The starting design is a helical minibinder of 91 residues that lays its first helix across the protein component of ribonuclease P from Hyphomicrobiales. All structures and changes in binding described here are computed predictions, not measurements.

Target: MARLRTLKDRRDFVRLKSGRRWVTPAFVLQAAPQPEDIKAGGPRFGFTVSRHAVAHQGPQGRKRGGAVRRNRARRRLKEAVRRVAPVDARPDFDYVVVGRAAALERDFDDLLKDLQKAFAKVHGAERQAKRHRASQRAKGA

Starting design: SEEEALELYIDYLEFLQDSYQEEFEDLAEEAVVNEELAEELKKAAQRLKRKVEREKKAVKSKEAKEVLQDFIDAINRWIKKFERILEKLNQ

The two are predicted to dock like this:
């Protein structure tokens, strides 16, 4: 069977929903360390867009956003991640990008800036904790 | 509550649908030049469709049924796409 490379497990959904998060107009970035039993070889990403976030009432009374709008928003966010993640994502982390209403129309350069800031924010507390632990190990050694 | 549990379940279904959409999109680019992969993806989509159809039959919530139907519709579009890829590879 072909290798599947995206997050699909309910365990991952729950874990990422409880992780560090940063909210922007177009998305929420969620982040959590990868489980130790995963051999992913790099960061993993999930992308989701709520039907309510992009909802538009269609001609036949359908009140939730159609697959087209969800897929368009998701693809815009995926492209932004492709450009930013090589520099800013950590290889031992998983991420979920949750699309919000602005994902369809926000200027793409602004999406990139928002995403760069979001990565910095979800990792800022961890960087500080890492320095604290390194300092403690040096003293104990 | 029952309402919170339903909302979480629907959120998960949307997450799952979006995750499969991503995977099928990525692998379809590779499948354009790989008949074995295209056949595997078609079979995987057919298996997923049966699972989602069973889930839709089992749930009672109208909203959950609508989400599951959207998922089935997306899977049908993927099956058709893999069939077209296989036709081109055999021509």
């Amino acid at each position: 069977m072909a290798r599947l490379r995206t997050l699909k497990d309910r365990r991952d959904f729950v874990r990422l929903k409880s992780g560090r998060r940063w909210v922007t107009p177009a998305f929420v970035l969620q982040a959590a360390p990868q489980p130790e039993d995963i051999k992913a070889g790099g960061p993993r990403f999930g992308f989701t867009v709520s039907r309510h976030a992009v909802a538009h009432q269609g001609p036949q009374g359908r009140k939730r956003g159609g697959a087209v709008r969800r897929n368009r928003a998701r693809r815009r966010l995926k492209e932004a991640v492709r450009r930013v993640a090589p520099v800013d994502a950590r290889p031992d982390f998983d991420y979920v990008v949750v699309g919000r209403a602005a994902a369809l129309e926000r200027d793409f350069d602004d999406l990139l800036k928002d995403l760069q800031k979001a990565f910095a924010k979800v990792h800022g507390a961890e960087r500080q904790a890492k320095r604290h632990r390194a300092s403690q190990r040096a003293k104990g050694a | 509550s029952e309402e919170e549990a339903l909302e979480l379940y629907i959120d998960y279904l949307e997450f799952l649908q979006d995750s499969y959409q991503e995977e099928f999109e990525d692998l379809a680019e590779e499948a354009v030049v790989n008949e074995e992969l295209a056949e595997e993806l078609k079979k995987a989509a057919q298996r997923l469709k049966r699972k989602v159809e069973r889930e839709k039959k089992a749930v009672k919530s109208k909203e959950a049924k609508e989400v599951l139907q959207d998922f089935i519709d997306a899977i049908n579009r993927w099956i058709k796409k893999f069939e077209r890829i296989l036709e081109k590879l055999n021509q």

Early in helix 1, binder Y12 and F15 rest against target F13. Midway along, binder D18 bonds to target T48, V49 and R70, and farther on, binder E22, E25 and D26 meet the target's basic R74, R75 and K78. From helix 3, E66 and D70 pair with target R51. Each new design is made from the best so far, called the incumbent.

The first replacement, E22N, is predicted to enhance affinity compared with the starting design. The glutamate forms salt bridges with target R74 and K78, whereas the asparagine lies against both and hydrogen-bonds to R74. A shorter polar side chain may fit well enough here to outweigh the lost charge. This design becomes the incumbent.

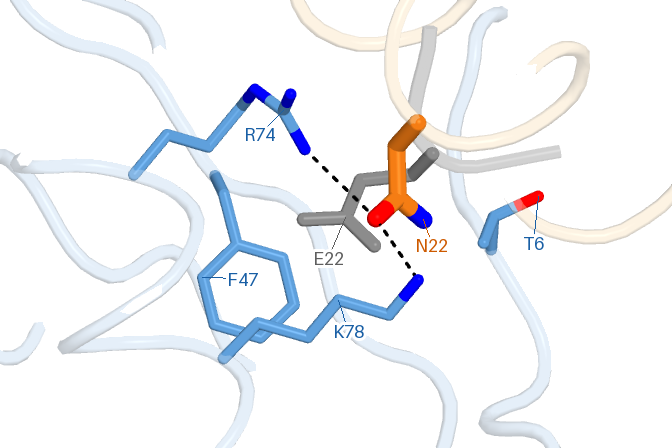
E22N, with the old side chain in gray, the new in orange, and target T6, F47, R74 and K78 in blue. Dashes in these pictures mark polar contacts in a single prediction; some don't hold up in repeat predictions, and the text doesn't count them.

With D70R in place, predicted binding stays about level. A salt bridge from helix 3 to target R51 gives way to neighboring positive charges, and binder Q17 loses its hydrogen bond to target R70. Neither bond appears to matter much. The incumbent stands.

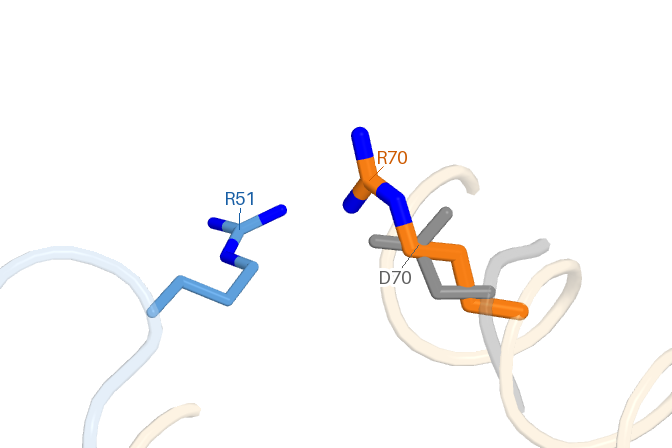
D70R beside target R51.

With D18K, the binder is expected to bind far less tightly. The aspartate hydrogen-bonds to target T48 and the V49 backbone and pairs with target R70. The lysine design cannot be placed reliably, plausibly because a long cation cannot take over those bonds in a basic site. D18 stays.

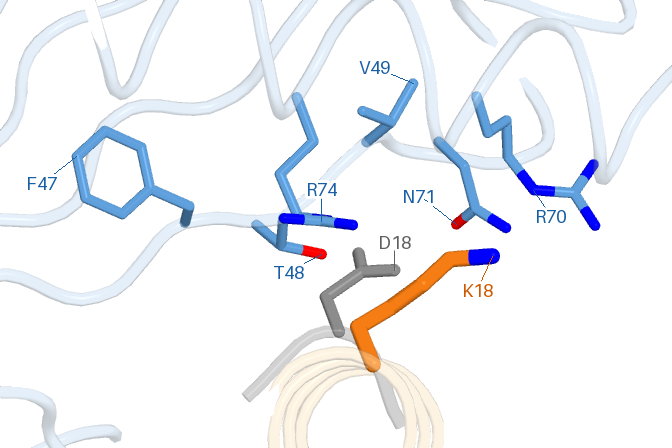
D18K among target T48, V49, R70 and R74.

What S19Q does to modelled binding is strengthen it. The serine, midway along helix 1, hydrogen-bonds to the backbone of target L7. Glutamine keeps the contact with target K8 but bonds to the backbone of target F47, suggesting that reaching this strand is worth more. S19Q joins E22N in the incumbent.

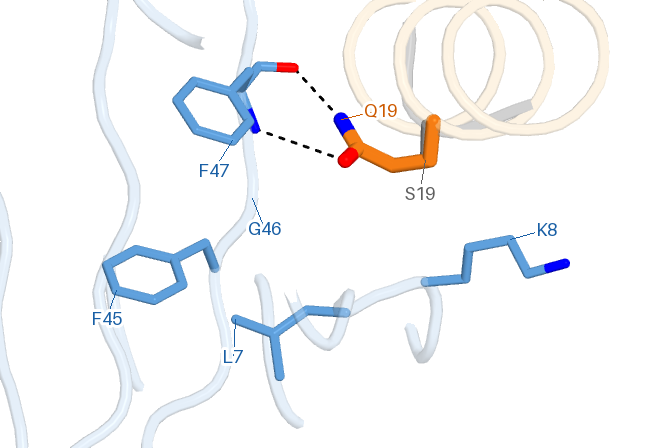
S19Q with target L7, K8, G46 and F47.

Predicted binding after F15M and D70E deteriorates sharply, and both are dropped. The phenylalanine touches target L7, K8, F13, G46, T48 and V96, of which methionine retains only F13 and T48. Binder E70, meanwhile, only grazes target R51. Since position 70 has tolerated a charge reversal, the missing ring is the likelier cause, although it is not tested alone.

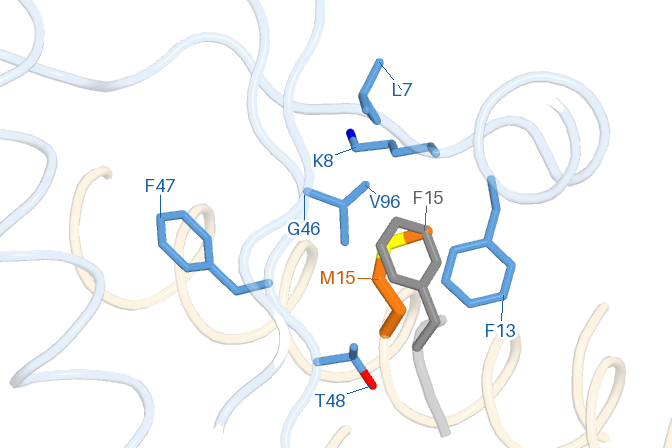
F15M among target L7, F13, G46, T48 and V96.

Together, Y12N and N22Y render the binder far less potent in predicted binding. In the incumbent, Y12 covers target D9, R10 and F13 and bonds to the backbone of target K8, while N22 bonds to target R74. No dependable arrangement emerges for the new design, so the cost of removing one ring cannot be separated from that of adding another. Neither is kept.

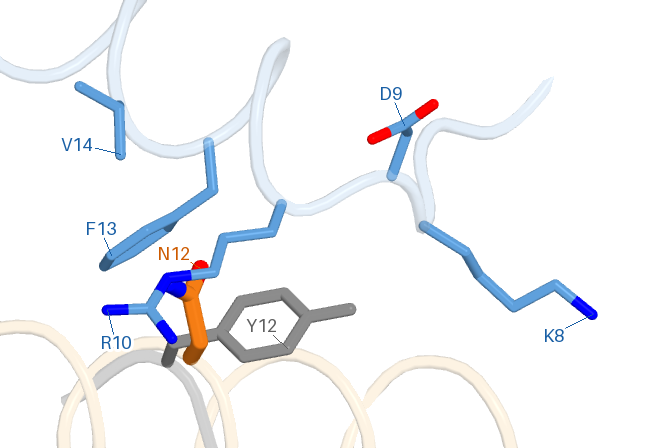
Y12N laid onto the earlier design's pose, near target K8, D9, R10 and F13.

D70R, tried again on the present incumbent, is predicted to roughly preserve affinity. The salt bridge to target R51 disappears and the arginine finds no lasting partner, which again suggests that this part of helix 3 contributes little. D70 remains.

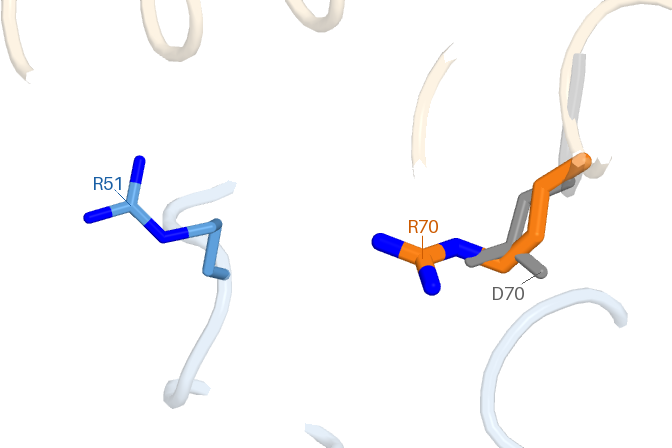
D70R and nearby target R51.

With E14Y in place, computed binding holds about level. The glutamate lies against target S50 and R51, the tyrosine against R51 alone. That arginine trades binder D70 for salt bridges with binder E7, D11 and E63, so it seems able to change partners with little consequence. The incumbent is unchanged.

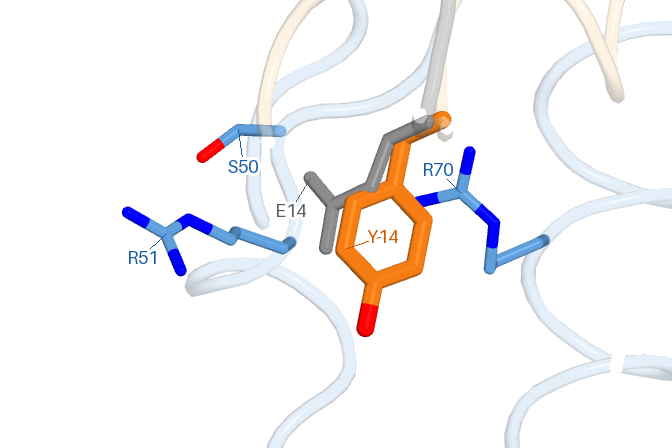
E14Y with target S50, R51 and R70.

With Y12F and Q21R, the binder is expected to bind much less tightly, and the pair is discarded. F12 keeps the ring contacts but loses the hydrogen bond to the backbone of target K8. R21 puts a positive charge beside target R74, where neutral glutamine had rested, and binder D18 loses its bonds to target V49 and R70. Either replacement could be responsible.

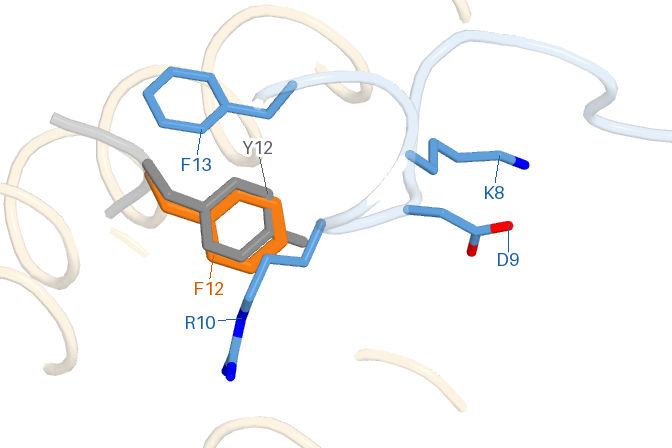
Y12F against target K8, D9, R10 and F13.

The predicted effect of Q19T is to weaken binding. Threonine still touches target K8 but is apparently too short to bond to the backbone of target F47, and binder L16 also slips off K8. The incumbent keeps its glutamine.

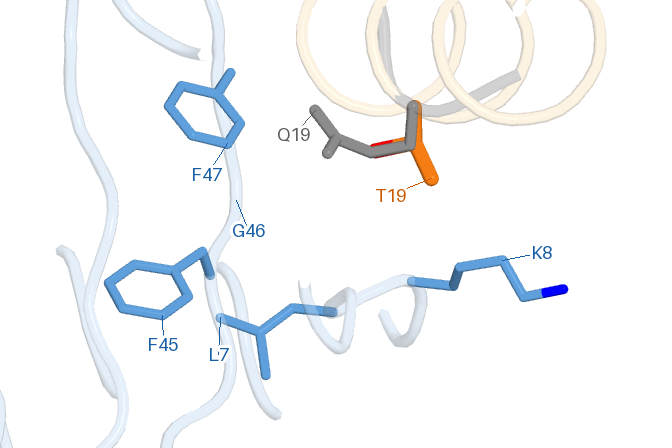
Q19T near target K8, G46 and F47.

Modelled binding after Q17E remains comparable. The glutamine only brushes target R70, whereas glutamate forms a salt bridge with it. Binder D18 gains another with target R74, while binder Q21 leaves target N71. Extra charge pairs need not help, perhaps because charged groups must shed water to form them. The replacement is not adopted.

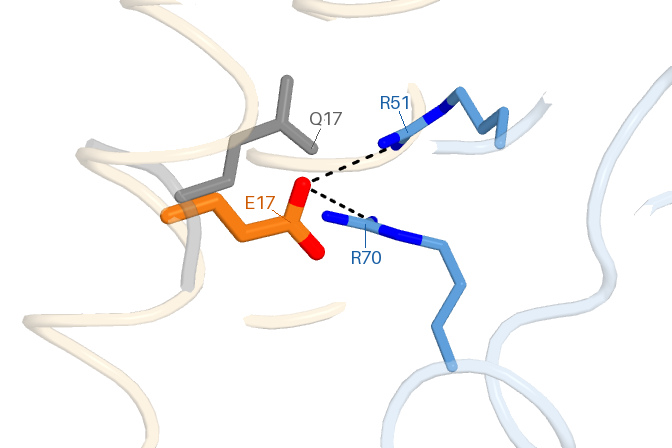
Q17E with target R51 and R70.

F15P with N22L is predicted to render the binder much less potent at binding, and the incumbent stands. No trustworthy complex is available to explain why. Proline removes the broadly packed ring and probably disturbs helix 1, while leucine cannot reproduce the hydrogen bond from N22 to target R74.

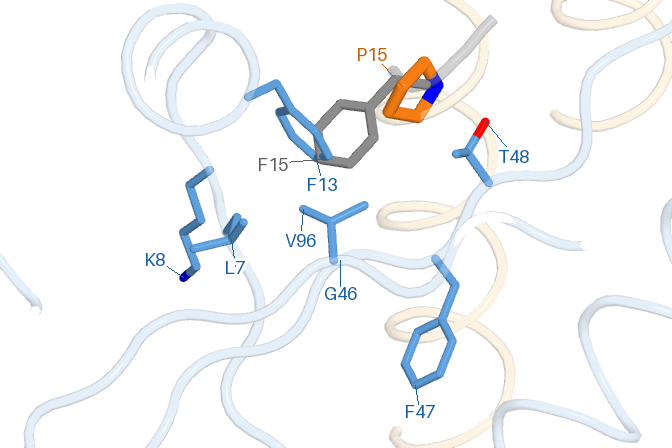
F15P among target L7, F13, T48 and V96.

N22F, compared with the incumbent, is predicted to reduce affinity. The ring settles against target T6 and K78 and gives up the hydrogen bond to target R74, while binder E25 loses its packing against target R75. This site seems to prefer a compact polar group to hydrophobic bulk, and N22 is retained.

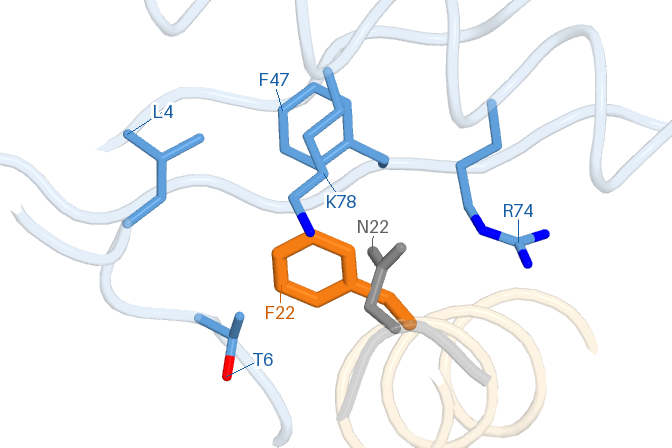
N22F with target T6, F47, R74 and K78.

With Q19M and Q21R in place, predicted binding falls steeply. Methionine spreads over target L7, K8, G46 and F47 but lacks the glutamine's backbone hydrogen bond, although binder N22 picks one up with F47. R21 bonds to target N71 yet again sits near the like charge of target R74. Both designs containing Q21R fare badly, which casts suspicion on it without isolating it. Neither replacement goes forward.

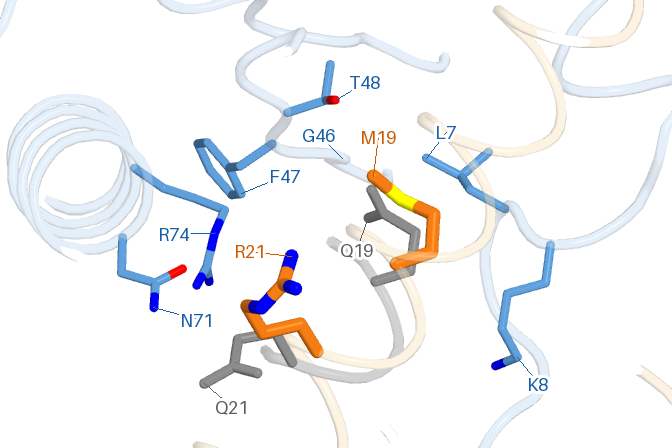
Q19M and Q21R with target K8, F47, N71 and R74.

With Y9F, the binder is expected to bind about as tightly. Either ring only skims target R10, so the hydroxyl appears dispensable. Binder F15 loses its contact with target K8 at no evident cost. The incumbent stays as it is.

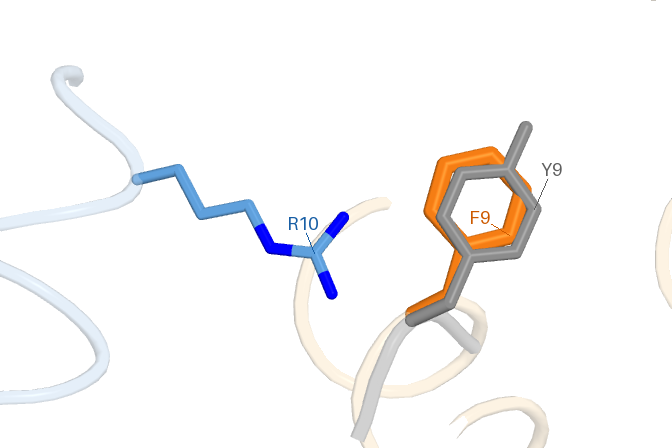
Y9F beside target R10.

What D18K does on this incumbent is greatly weaken predicted binding, and it is again rejected. This time the lysine can be located, close to positively charged target R70. The aspartate's salt bridge and its hydrogen bonds to target T48 and V49 are gone, supporting the inference that this site calls for an acid.

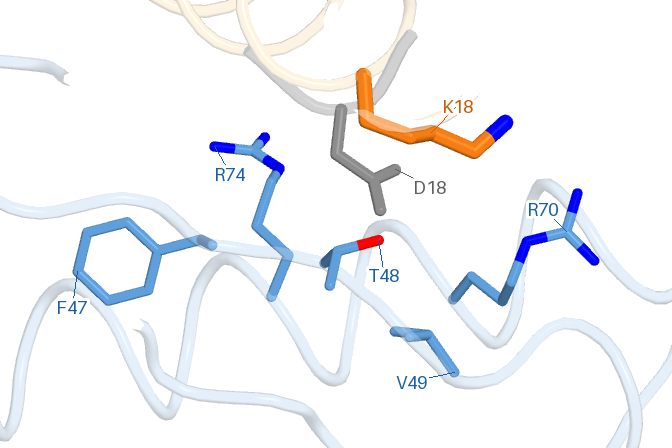
D18K facing target T48, V49, R70 and R74.

Computed binding after L16I deteriorates, so L16 stays. Both isomers touch target K8, and that contact alone does not explain the difference. Branching close to the backbone may shift the helix, since binder Y12, F15 and N22 lose contact with target D9, K8 and K78, respectively.

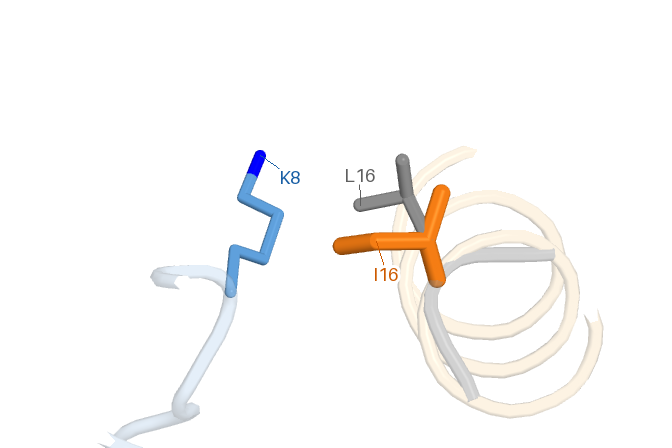
L16I against target K8.

Y9W and F15Y together are predicted to render the binder more potent at binding the target. W9 rests on target R10, which the smaller tyrosine scarcely reaches. Y15 retains most of the phenylalanine's packing and adds a hydrogen bond to the backbone of target L7, while binder E23 gains contacts with target T6 and K8. Either new ring could account for the gain, and both enter the incumbent.

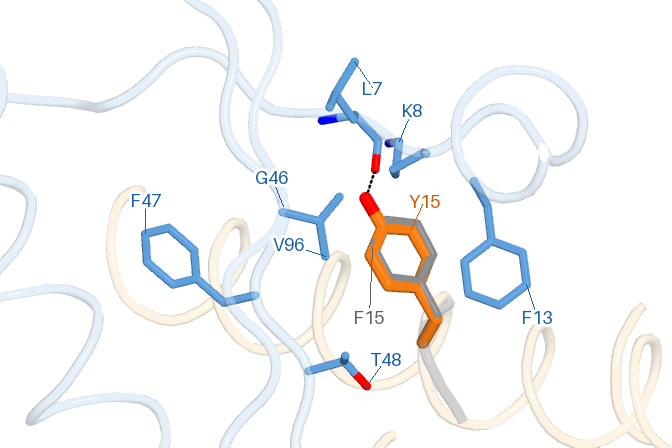
F15Y among target L7, F13, G46, T48 and V96.

W9Y with Q19T, compared with this new incumbent, is predicted to reduce affinity. Position 9 largely withdraws from target R10, and threonine loses target G46 and the bond to the F47 backbone. A new salt bridge from binder D11 to target K17 does not appear to compensate. Because Q19T is already unfavorable alone, the value of W9 remains unsettled. The incumbent is retained.

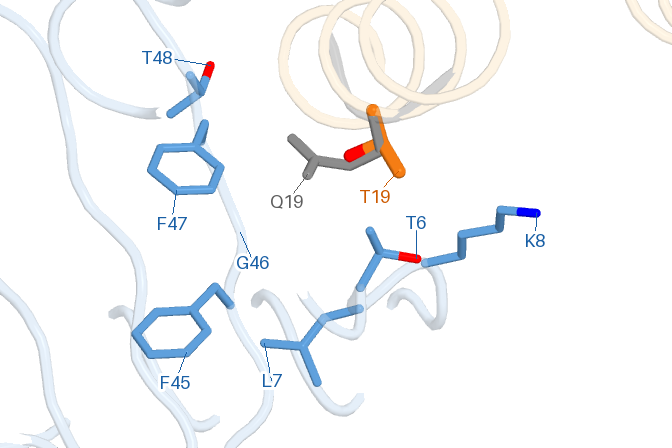
Q19T with target L7, K8, G46 and F47.

The best design overall carries Y9W, F15Y, S19Q and E22N. Its interface is modelled with confidence, and it is predicted to bind far better than the starting design.

Final design: SEEEALELWIDYLEYLQDQYQNEFEDLAEEAVVNEELAEELKKAAQRLKRKVEREKKAVKSKEAKEVLQDFIDAINRWIKKFERILEKLNQ

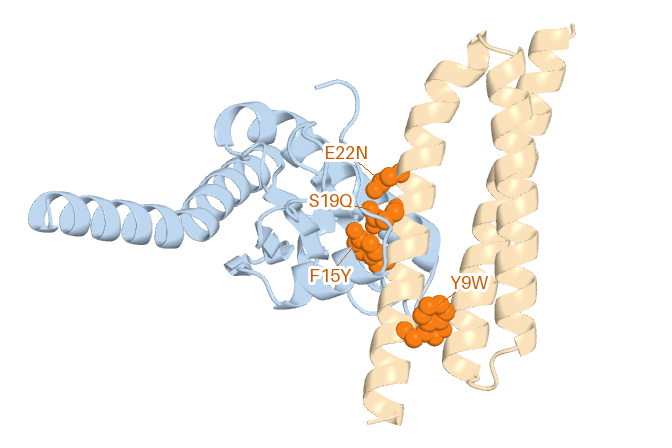
The whole final complex, with the target in pale blue, the binder in pale orange, and side chains that differ from the start as orange spheres.

For this target, the predictions favor an interface carried by helix 1, combining aromatic packing with hydrogen bonds to the target's backbone. They favor tyrosines at binder positions 12 and 15 around target F13, leucine at 16 against target K8, and aspartate at 18 between target T48, V49 and R70. Position 19 does best with glutamine, long enough to bond to the backbone of target F47, and position 22 with a compact asparagine beside target R74. Tryptophan at 9 may help, though its contribution is not separated from that of Y15.

The predictions disfavor lysine at 18, isoleucine at 16, threonine at 19 and a bulky hydrophobic group at 22. Paired replacements also warn, less conclusively, against arginine at 21 and against removing the rings at 12 or 15. Binder positions 14, 17 and 70 tolerate the single changes tried. Although the target surface is strongly basic, well-placed hydrogen bonds and close fit appear to do more for predicted affinity than additional salt bridges.